Student: The target is the OB domain of a replication protein A-type protein from bdelloid rotifers. Its sequence: MHSIIDVEGRVLRDFGISTGERNGNIWSRRDIHIDQDGTHLSMTLWNSQARSVDRNMVGLNIKVKNVKVSWYDGARNLITMANSQLSIV

The starting design, a 77-residue helical minibinder: MSFLELIEEVLEELERLDSKYAEYAEEIRRILEEEGADTEEDFYGIIAELTDETTDEDELDFLLLLFFLFRRKKRAQ

This is the structural model for those sequences.
């Protein structure tokens, strides 16, 4: 089951930006854990969203628009898409 | 279990979950083979690129599950 949602919460963990190269282009990935009203969510930020905050994100309140959510086998995982927008609130 | 074996198990699981994912799974296999990709960093780069490029919602659903299931299997080892 899949959906596109907006997510707002406080960053509990920031695993940092990982980078690599593919076909001459640099990609970025950043995993974070957020607290949304007592629920801990895992989110993967890709590329421009991963780079959008140029510092450790722990403690920030953020809003992410257009997050892809998947439910599978009792688990929920969130990733950003090309049109996702992350802002500090 | 090796990186490529983990990926193949996840691809097979996705194909069993929904047959429409078979064409996306074959595309992943072709990319891995053509590039000689055999590391997690190679895999994450492929996911990052496809996630940025595609406008196909079924492919986005596939990519999300592929990434999630691979990481879950990796952590279980």
């Amino acid at each position: 089951m899949h959906s596109i949602i907006d997510v707002e919460g406080r960053v509990l963990r920031d695993f940092g930006i990982s980078t690599g190269e593919r076909n001459g282009n640099i990609w970025s990935r950043r995993d974070i854990h957020i607290d949304q009203d007592g629920t801990h969510l895992s989110m993967t930020l890709w590329n421009s969203q991963a780079r959008s905050v140029d510092r450790n994100m722990v403690g920030l309140n953020i809003k992410v628009k257009n997050v892809k959510v998947s439910w599978y086998d009792g688990a929920r995982n969130l990733i950003t898409m090309a049109n996702s927008q992350l802002s500090i609130v | 279990m090796s990186f490529l074996e983990l990926i193949e198990e996840v691809l097979e699981e996705l194909e069993r979950l929904d047959s429409k994912y078979a064409e996306y799974a074959e595309e992943i296999r072709r990319i891995l083979e053509e590039e000689g990709a055999d590391t997690e960093e190679d895999f994450y780069g492929i996911i990052a690129e496809l996630t940025d490029e595609t406008t196909d919602e079924d492919e986005l659903d596939f990519l999300l599950l592929l990434f999630f299931l691979f990481r879950r299997k990796k952590r279980a080892q």

Where is the site?

Tutor: It covers several target strands and nearby loops, mixing aromatic residues such as Trp27, Trp46 and Tyr72 with charged ones such as Arg22, Asp31 and Lys68. All structures here, and all verdicts on binding, are computed rather than measured.

Student: What do the binder replacements L6I and E23P do?

Tutor: They are predicted to be harmless, with no gain either. These positions, in helices 1 and 2, have no steady target contact before or after. The starting design remains the current lead.

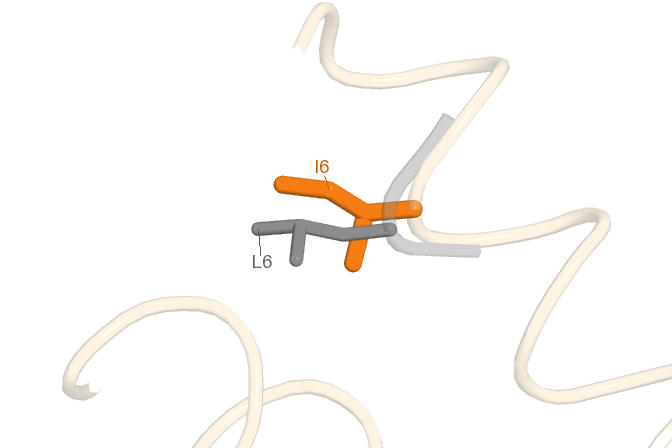
L6I, with no target residue near enough to draw; close-ups show old side chains gray, new ones orange and target residues blue. In every panel, a dashed line is a polar contact in that particular model; some don't hold up in repeat predictions, and the text doesn't count them.

Student: What about E41K, G45I, I46L and L60H?

Tutor: This mutant is far less likely to bind, by the model, and cannot be placed reliably. In helix 3, Glu41 lay against the target's Trp27, and Gly45 grazed its Arg22 and Trp27. Added bulk and positive charge may suit that spot poorly, but no single replacement can be blamed.

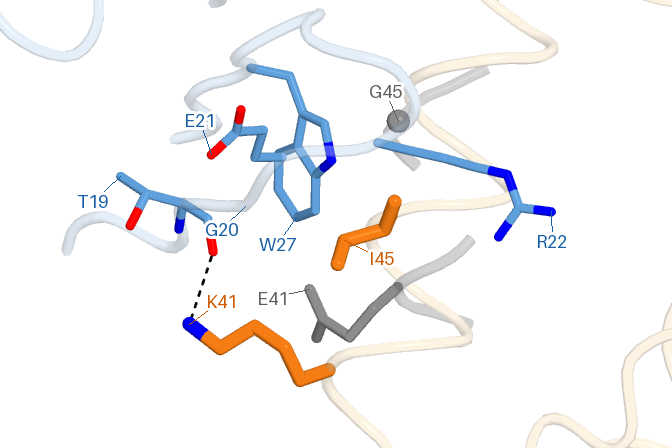
G45I and E41K, with the target's Gly20, Arg22 and Trp27.

Student: And F67T with L69I?

Tutor: The modelled interface improves, making this the current lead. In helix 4, Phe67 pressed against the target's Arg29, Thr44 and Trp46, whereas threonine only brushes the last two. Ile69 keeps leucine's contact with the target's Tyr72, and the binder's Asp61 gains a hydrogen bond to the target's His2. Perhaps removing the ring lets the helix settle, though either replacement could be responsible.

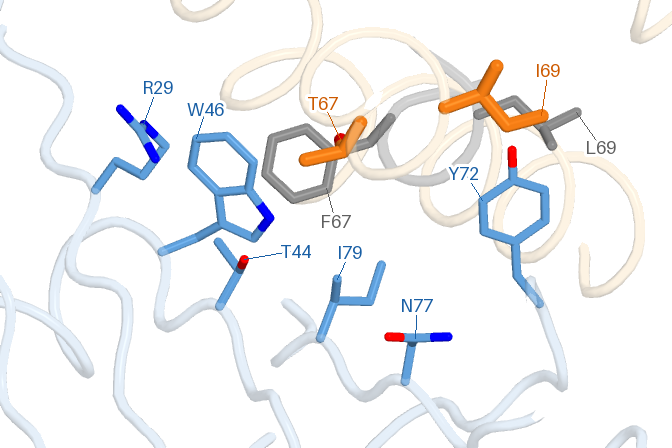
F67T and L69I, with the target's Arg29, Thr44, Trp46 and Tyr72.

Student: How do I46L and L60Y fare?

Tutor: Predicted affinity decreases. Leu46 meets the target's Arg22 more fully than isoleucine did, and Tyr60, like leucine, rests against the target's Lys68 and Met81. These contacts don't explain the loss.

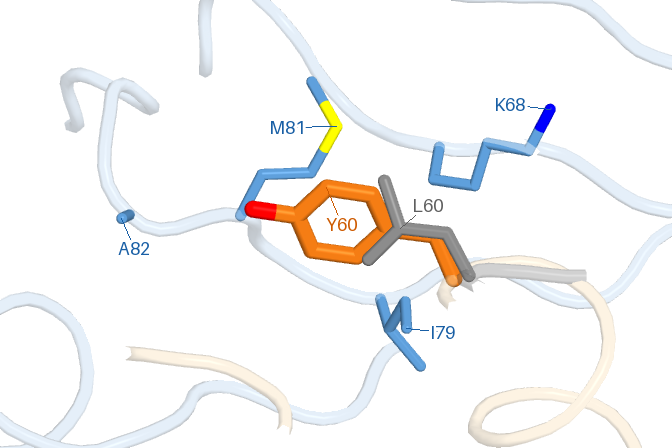
L60Y, with the target's Lys68 and Met81.

Student: Suppose we take D61E and L65T.

Tutor: The calculation strongly disfavors them. The longer Glu61 loses aspartate's hydrogen bond to the target's His2 and salt bridge to its Lys68. Thr65 still touches the target's Tyr72 and adds a hydrogen bond to its Ser70, apparently too little compensation. The acid's reach may matter as much as its charge.

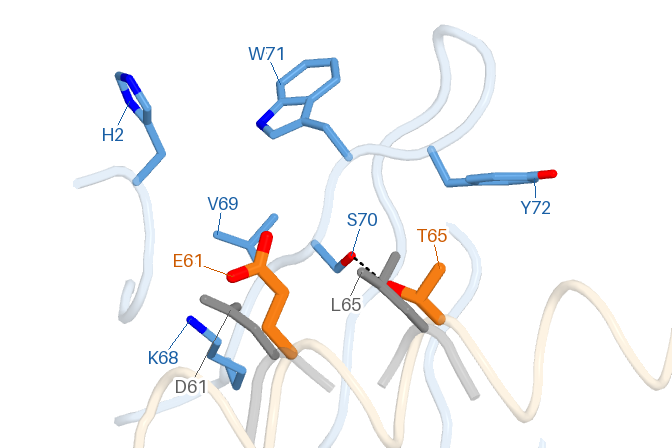
D61E and L65T, with the target's His2, Lys68, Ser70 and Tyr72.

Student: What happens with E13Y and I31W?

Tutor: The pair is predicted to be harmful. Tyr13 loses glutamate's faint contact with the target's Tyr72. Trp31, in helix 2, leans on the target's Arg22, but the binder's Glu49 stops packing there and its Asp61 leaves the target's His2. The new ring may simply displace useful contacts.

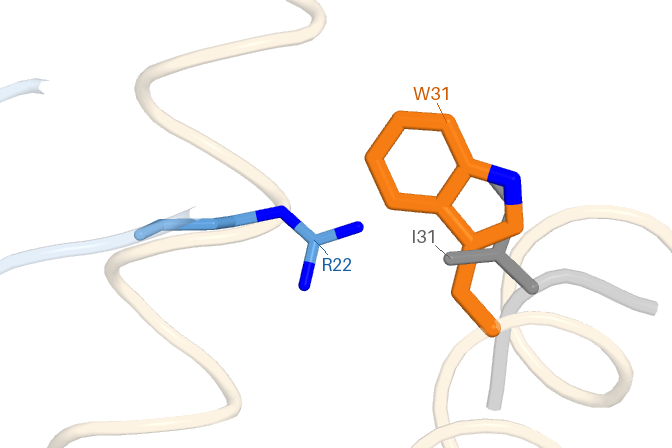
I31W, with the target's Arg22.

Student: And E41L, L64E and R72S?

Tutor: Predicted affinity decreases sharply, and no dependable complex emerges. Leu64 nestled along the target's strands, touching Val69, Leu78 and Ile79 among others, where burying a charge would probably be costly. Serine is also unlikely to reproduce the binder Arg72's hydrogen bond to the target's Tyr72.

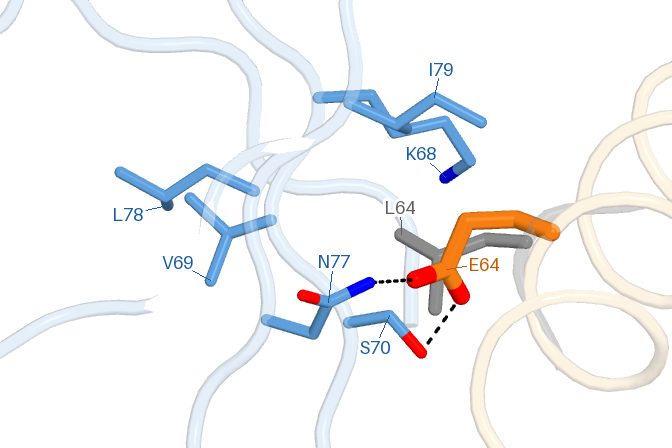
L64E, with the target's Val69, Ser70, Leu78 and Ile79.

Student: What of D52G, I69Y and R72Q?

Tutor: They are predicted to be very harmful, and the binder's position becomes uncertain. Asp52 hydrogen-bonded to the target's Asn47, which needs the side chain glycine lacks. Ile69 and Arg72 both touched the target's Tyr72, so separate patches may be disturbed at once.

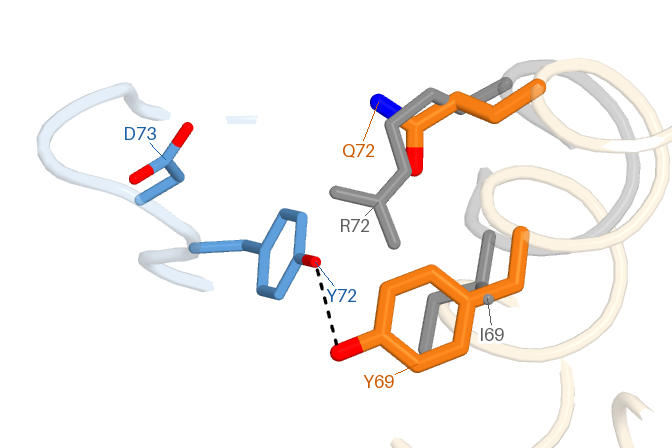
R72Q and I69Y, with the target's Tyr72 and Asp73.

Student: How about E57H, L64V and R71G?

Tutor: The modelled interface deteriorates badly. His57 keeps glutamate's contact with the target's Ile4, but the shorter Val64 no longer reaches its Val69 or Leu78. Gly71 gives up arginine's salt bridge to the target's Asp31, and glycine also tends to destabilize helices.

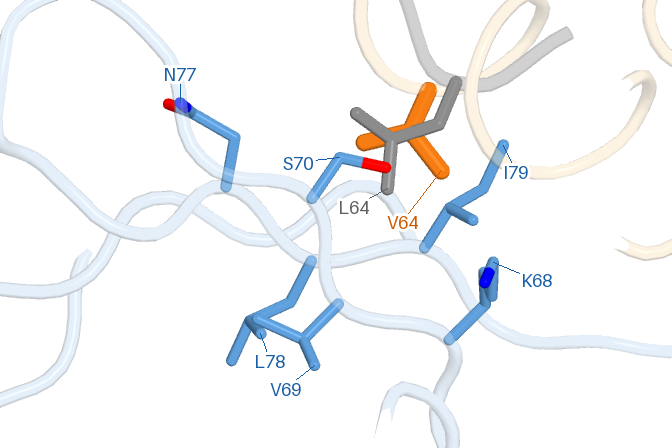
L64V, with the target's Val69, Leu78 and Ile79.

Student: What does E41D with L60Y do?

Tutor: This mutant is less likely to bind, by the model. Asp41 keeps the target's Trp27 but loses its Gly20, while Tyr60 adds a hydrogen bond to the backbone of the target's Ala82. Both mutants carrying L60Y lose ground, which casts suspicion on tyrosine without isolating it.

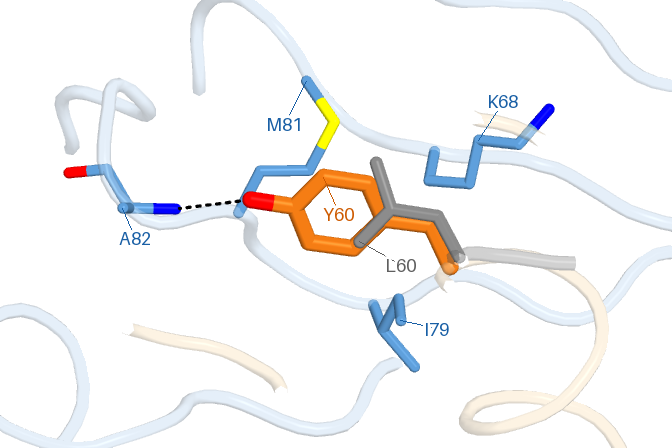
L60Y, with the target's Lys68, Met81 and Ala82.

Student: And E41R with L64A?

Tutor: The calculation disfavors it. Arg41 trades the target's Gly20 and Trp27 for a hydrogen bond to its Thr19 backbone. Of leucine's broad footprint, Ala64 keeps only the target's Ile79, so the patch is probably underfilled.

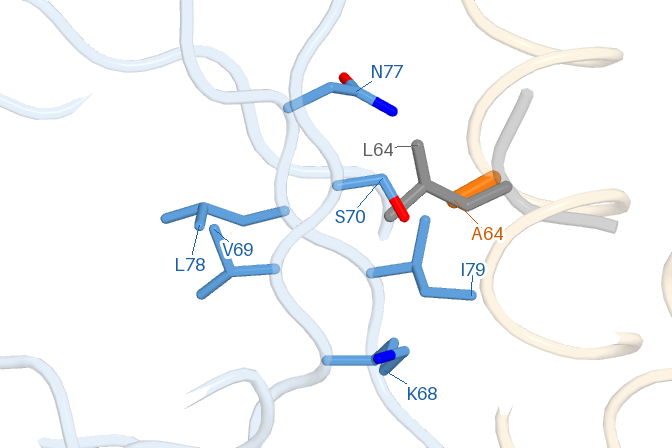
L64A, with the target's Lys68, Val69, Ser70 and Ile79.

Student: What comes of I31M and Y44L?

Tutor: Predicted affinity decreases. Met31 grazes the target's Arg22 as isoleucine did. In helix 3, Leu44 retains the target's Trp27 but loses tyrosine's contact with its Arg29, a possible cause.

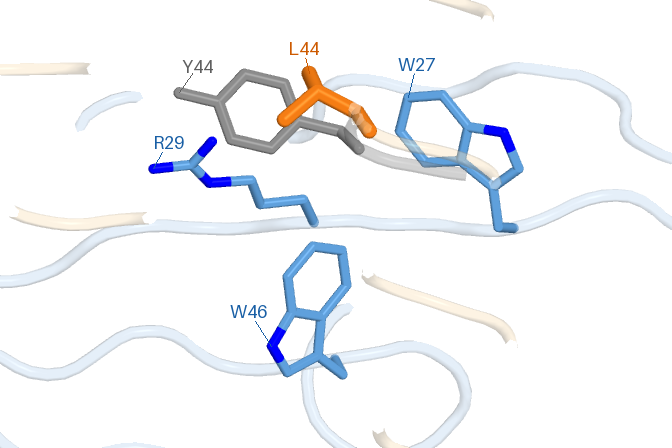
Y44L, with the target's Trp27, Arg29 and Trp46.

Student: How about I31D, D58T and R72M?

Tutor: The modelled interface deteriorates. Neither Asp31 nor Thr58 of the binder makes steady contact. Met72 lies against the target's Tyr72 but lacks arginine's hydrogen bond, and the binder's Asp61 loses the target's His2. Nonpolar contact alone may not be enough at binder position 72.

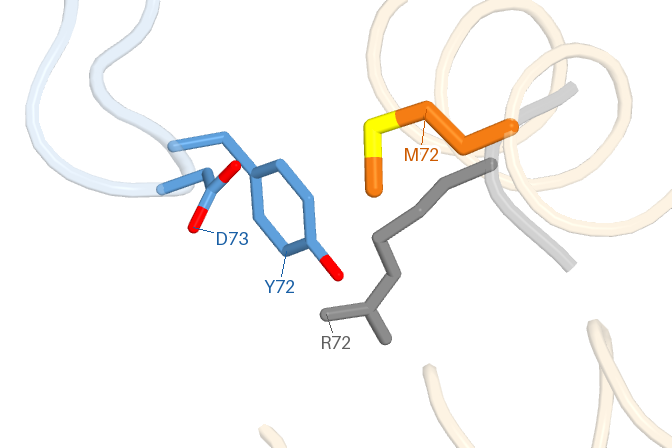
R72M, with the target's Tyr72 and Asp73.

Student: And D61E, R71Y and R72E?

Tutor: Binding is far less likely, by the model, which finds no trustworthy arrangement. The original residues formed salt bridges to the target's Lys68 and Asp31 and hydrogen bonds to its His2 and Tyr72. The new Glu72 might also be repelled by the target's nearby Asp73.

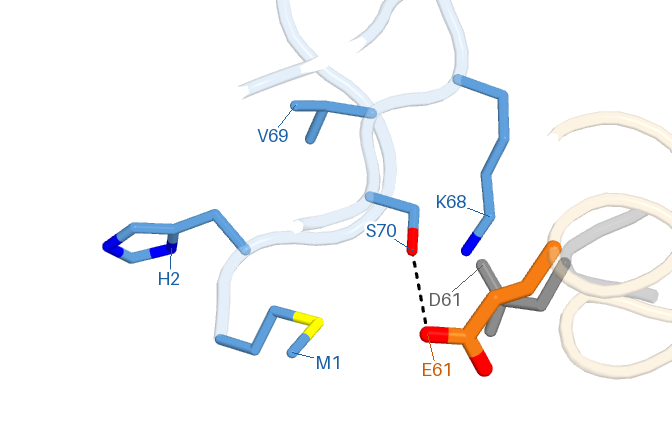
D61E, with the target's His2, Lys68 and Ser70.

Student: What about E35D with Y44I?

Tutor: Predicted affinity is essentially unchanged, so the current lead stays. Asp35 preserves the salt bridge to the target's Arg22. Ile44 keeps the target's Trp27 and exchanges its Arg29 for its Trp46. Leucine gained no such substitute, which may explain the different outcomes. The binder's Asp61 also loses the target's His2, so that contact seems dispensable.

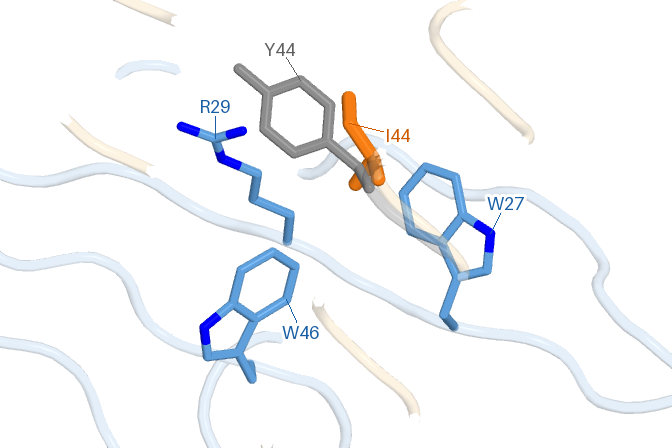
Y44I, with the target's Trp27, Arg29 and Trp46.

Student: How do E41S, T51V and E57L fare?

Tutor: They are predicted to be helpful, and this mutant becomes the current lead. Ser41 only skims the target's Gly20 and Trp27. Val51 replaces threonine's hydroxyl with a methyl beside the target's Trp46. Where glutamate touched only the target's Ile4, Leu57 also reaches its His2 and Lys68. Better nonpolar coverage is a plausible reason, though credit belongs to the set.

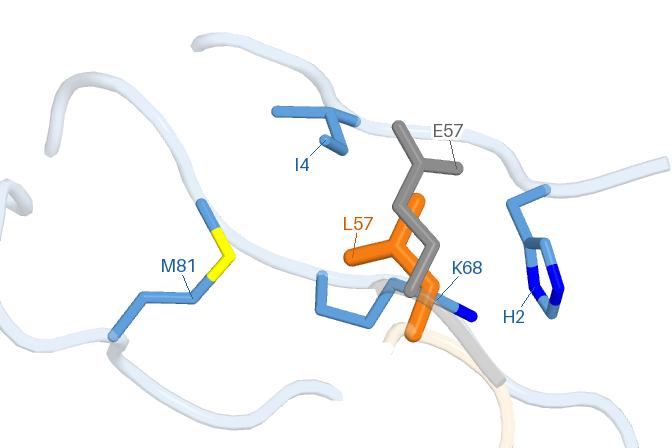
E57L, with the target's His2, Ile4 and Lys68.

Student: And S41T, I47F and R71W?

Tutor: Predicted affinity decreases steeply. Thr41 meets the target's Trp27, and Phe47 keeps isoleucine's contact with its Trp46. Trp71 reaches the target's Phe15 but forfeits the salt bridge to its Asp31. That bridge seems valuable, even though it holds the binder's arginine near the target's like-charged Arg29.

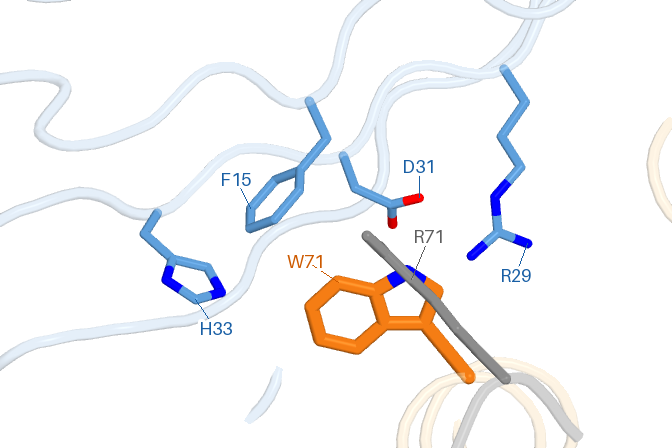
R71W, with the target's Phe15, Arg29 and Asp31.

Student: What do I31L, I46L, L57Y and I69F do?

Tutor: The calculation favors them, giving a new current lead. Tyr57 keeps leucine's partners and adds the target's Met81, perhaps because the ring spreads farther. Phe69 stays against the target's Tyr72 and Leu46 against its Arg22, while Leu31 makes no steady contact. The binder's Glu13 and Leu17 let go of that tyrosine, evidently an affordable loss. I46L is tolerated here, adding to the suspicion about L60Y.

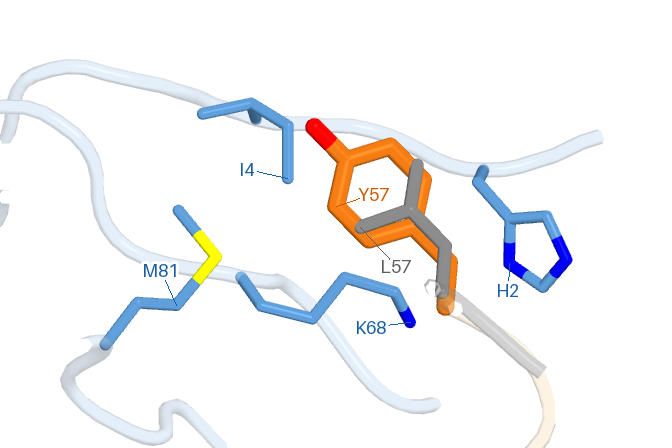
L57Y, with the target's His2, Ile4, Lys68 and Met81.

Student: Which design is best overall?

Tutor: That last mutant, with a confidently modelled interface and predicted affinity far above the start. Its sequence: MSFLELIEEVLEELERLDSKYAEYAEEIRRLLEEEGADTESDFYGLIAELVDETTDYDELDFLLLLTFFFRRKKRAQ

It carries I31L, E41S, I46L, T51V, E57Y, F67T and L69F.

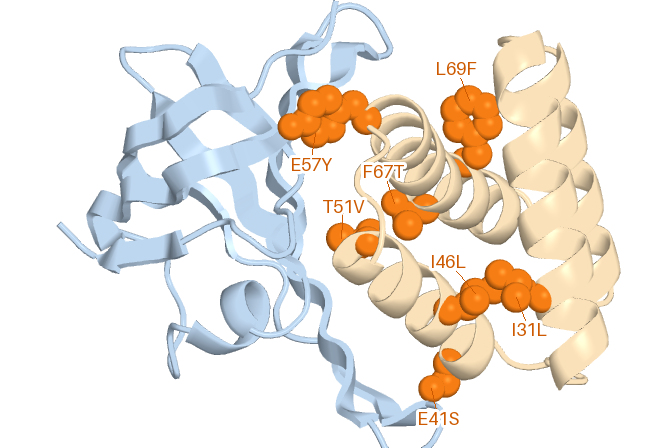
The final complex, with the target pale blue, the binder pale orange and side chains differing from the start as orange spheres.

Student: So what does this target want from a binder?

Tutor: The predictions favor an interface carried by helices 3 and 4, though replacements came in groups, so each preference is an inference. On helix 3, the binder's Tyr44, Ile47, Ala48 and Val51 give nonpolar cover to the target's Trp27 and Trp46. On helix 4, they favor a large side chain at 57 across the target's His2, Ile4, Lys68 and Met81, leucines at 60 and 64, a small threonine at 67, and hydrophobic residues at 65 and 69 against the target's Tyr72.

The favored polar pairs, binder first, are Asp61 with Lys68, Arg71 with Asp31, Arg72 with Tyr72, Asp52 with Asn47, and acids at 35 and 49 with Arg22.

The calculations argue against shrinking or charging the binder's Leu64, lengthening its Asp61, replacing its Arg71 or Arg72, or putting tyrosine at 60. A new hydrogen bond or aromatic contact often fails to make up for disturbing these positions.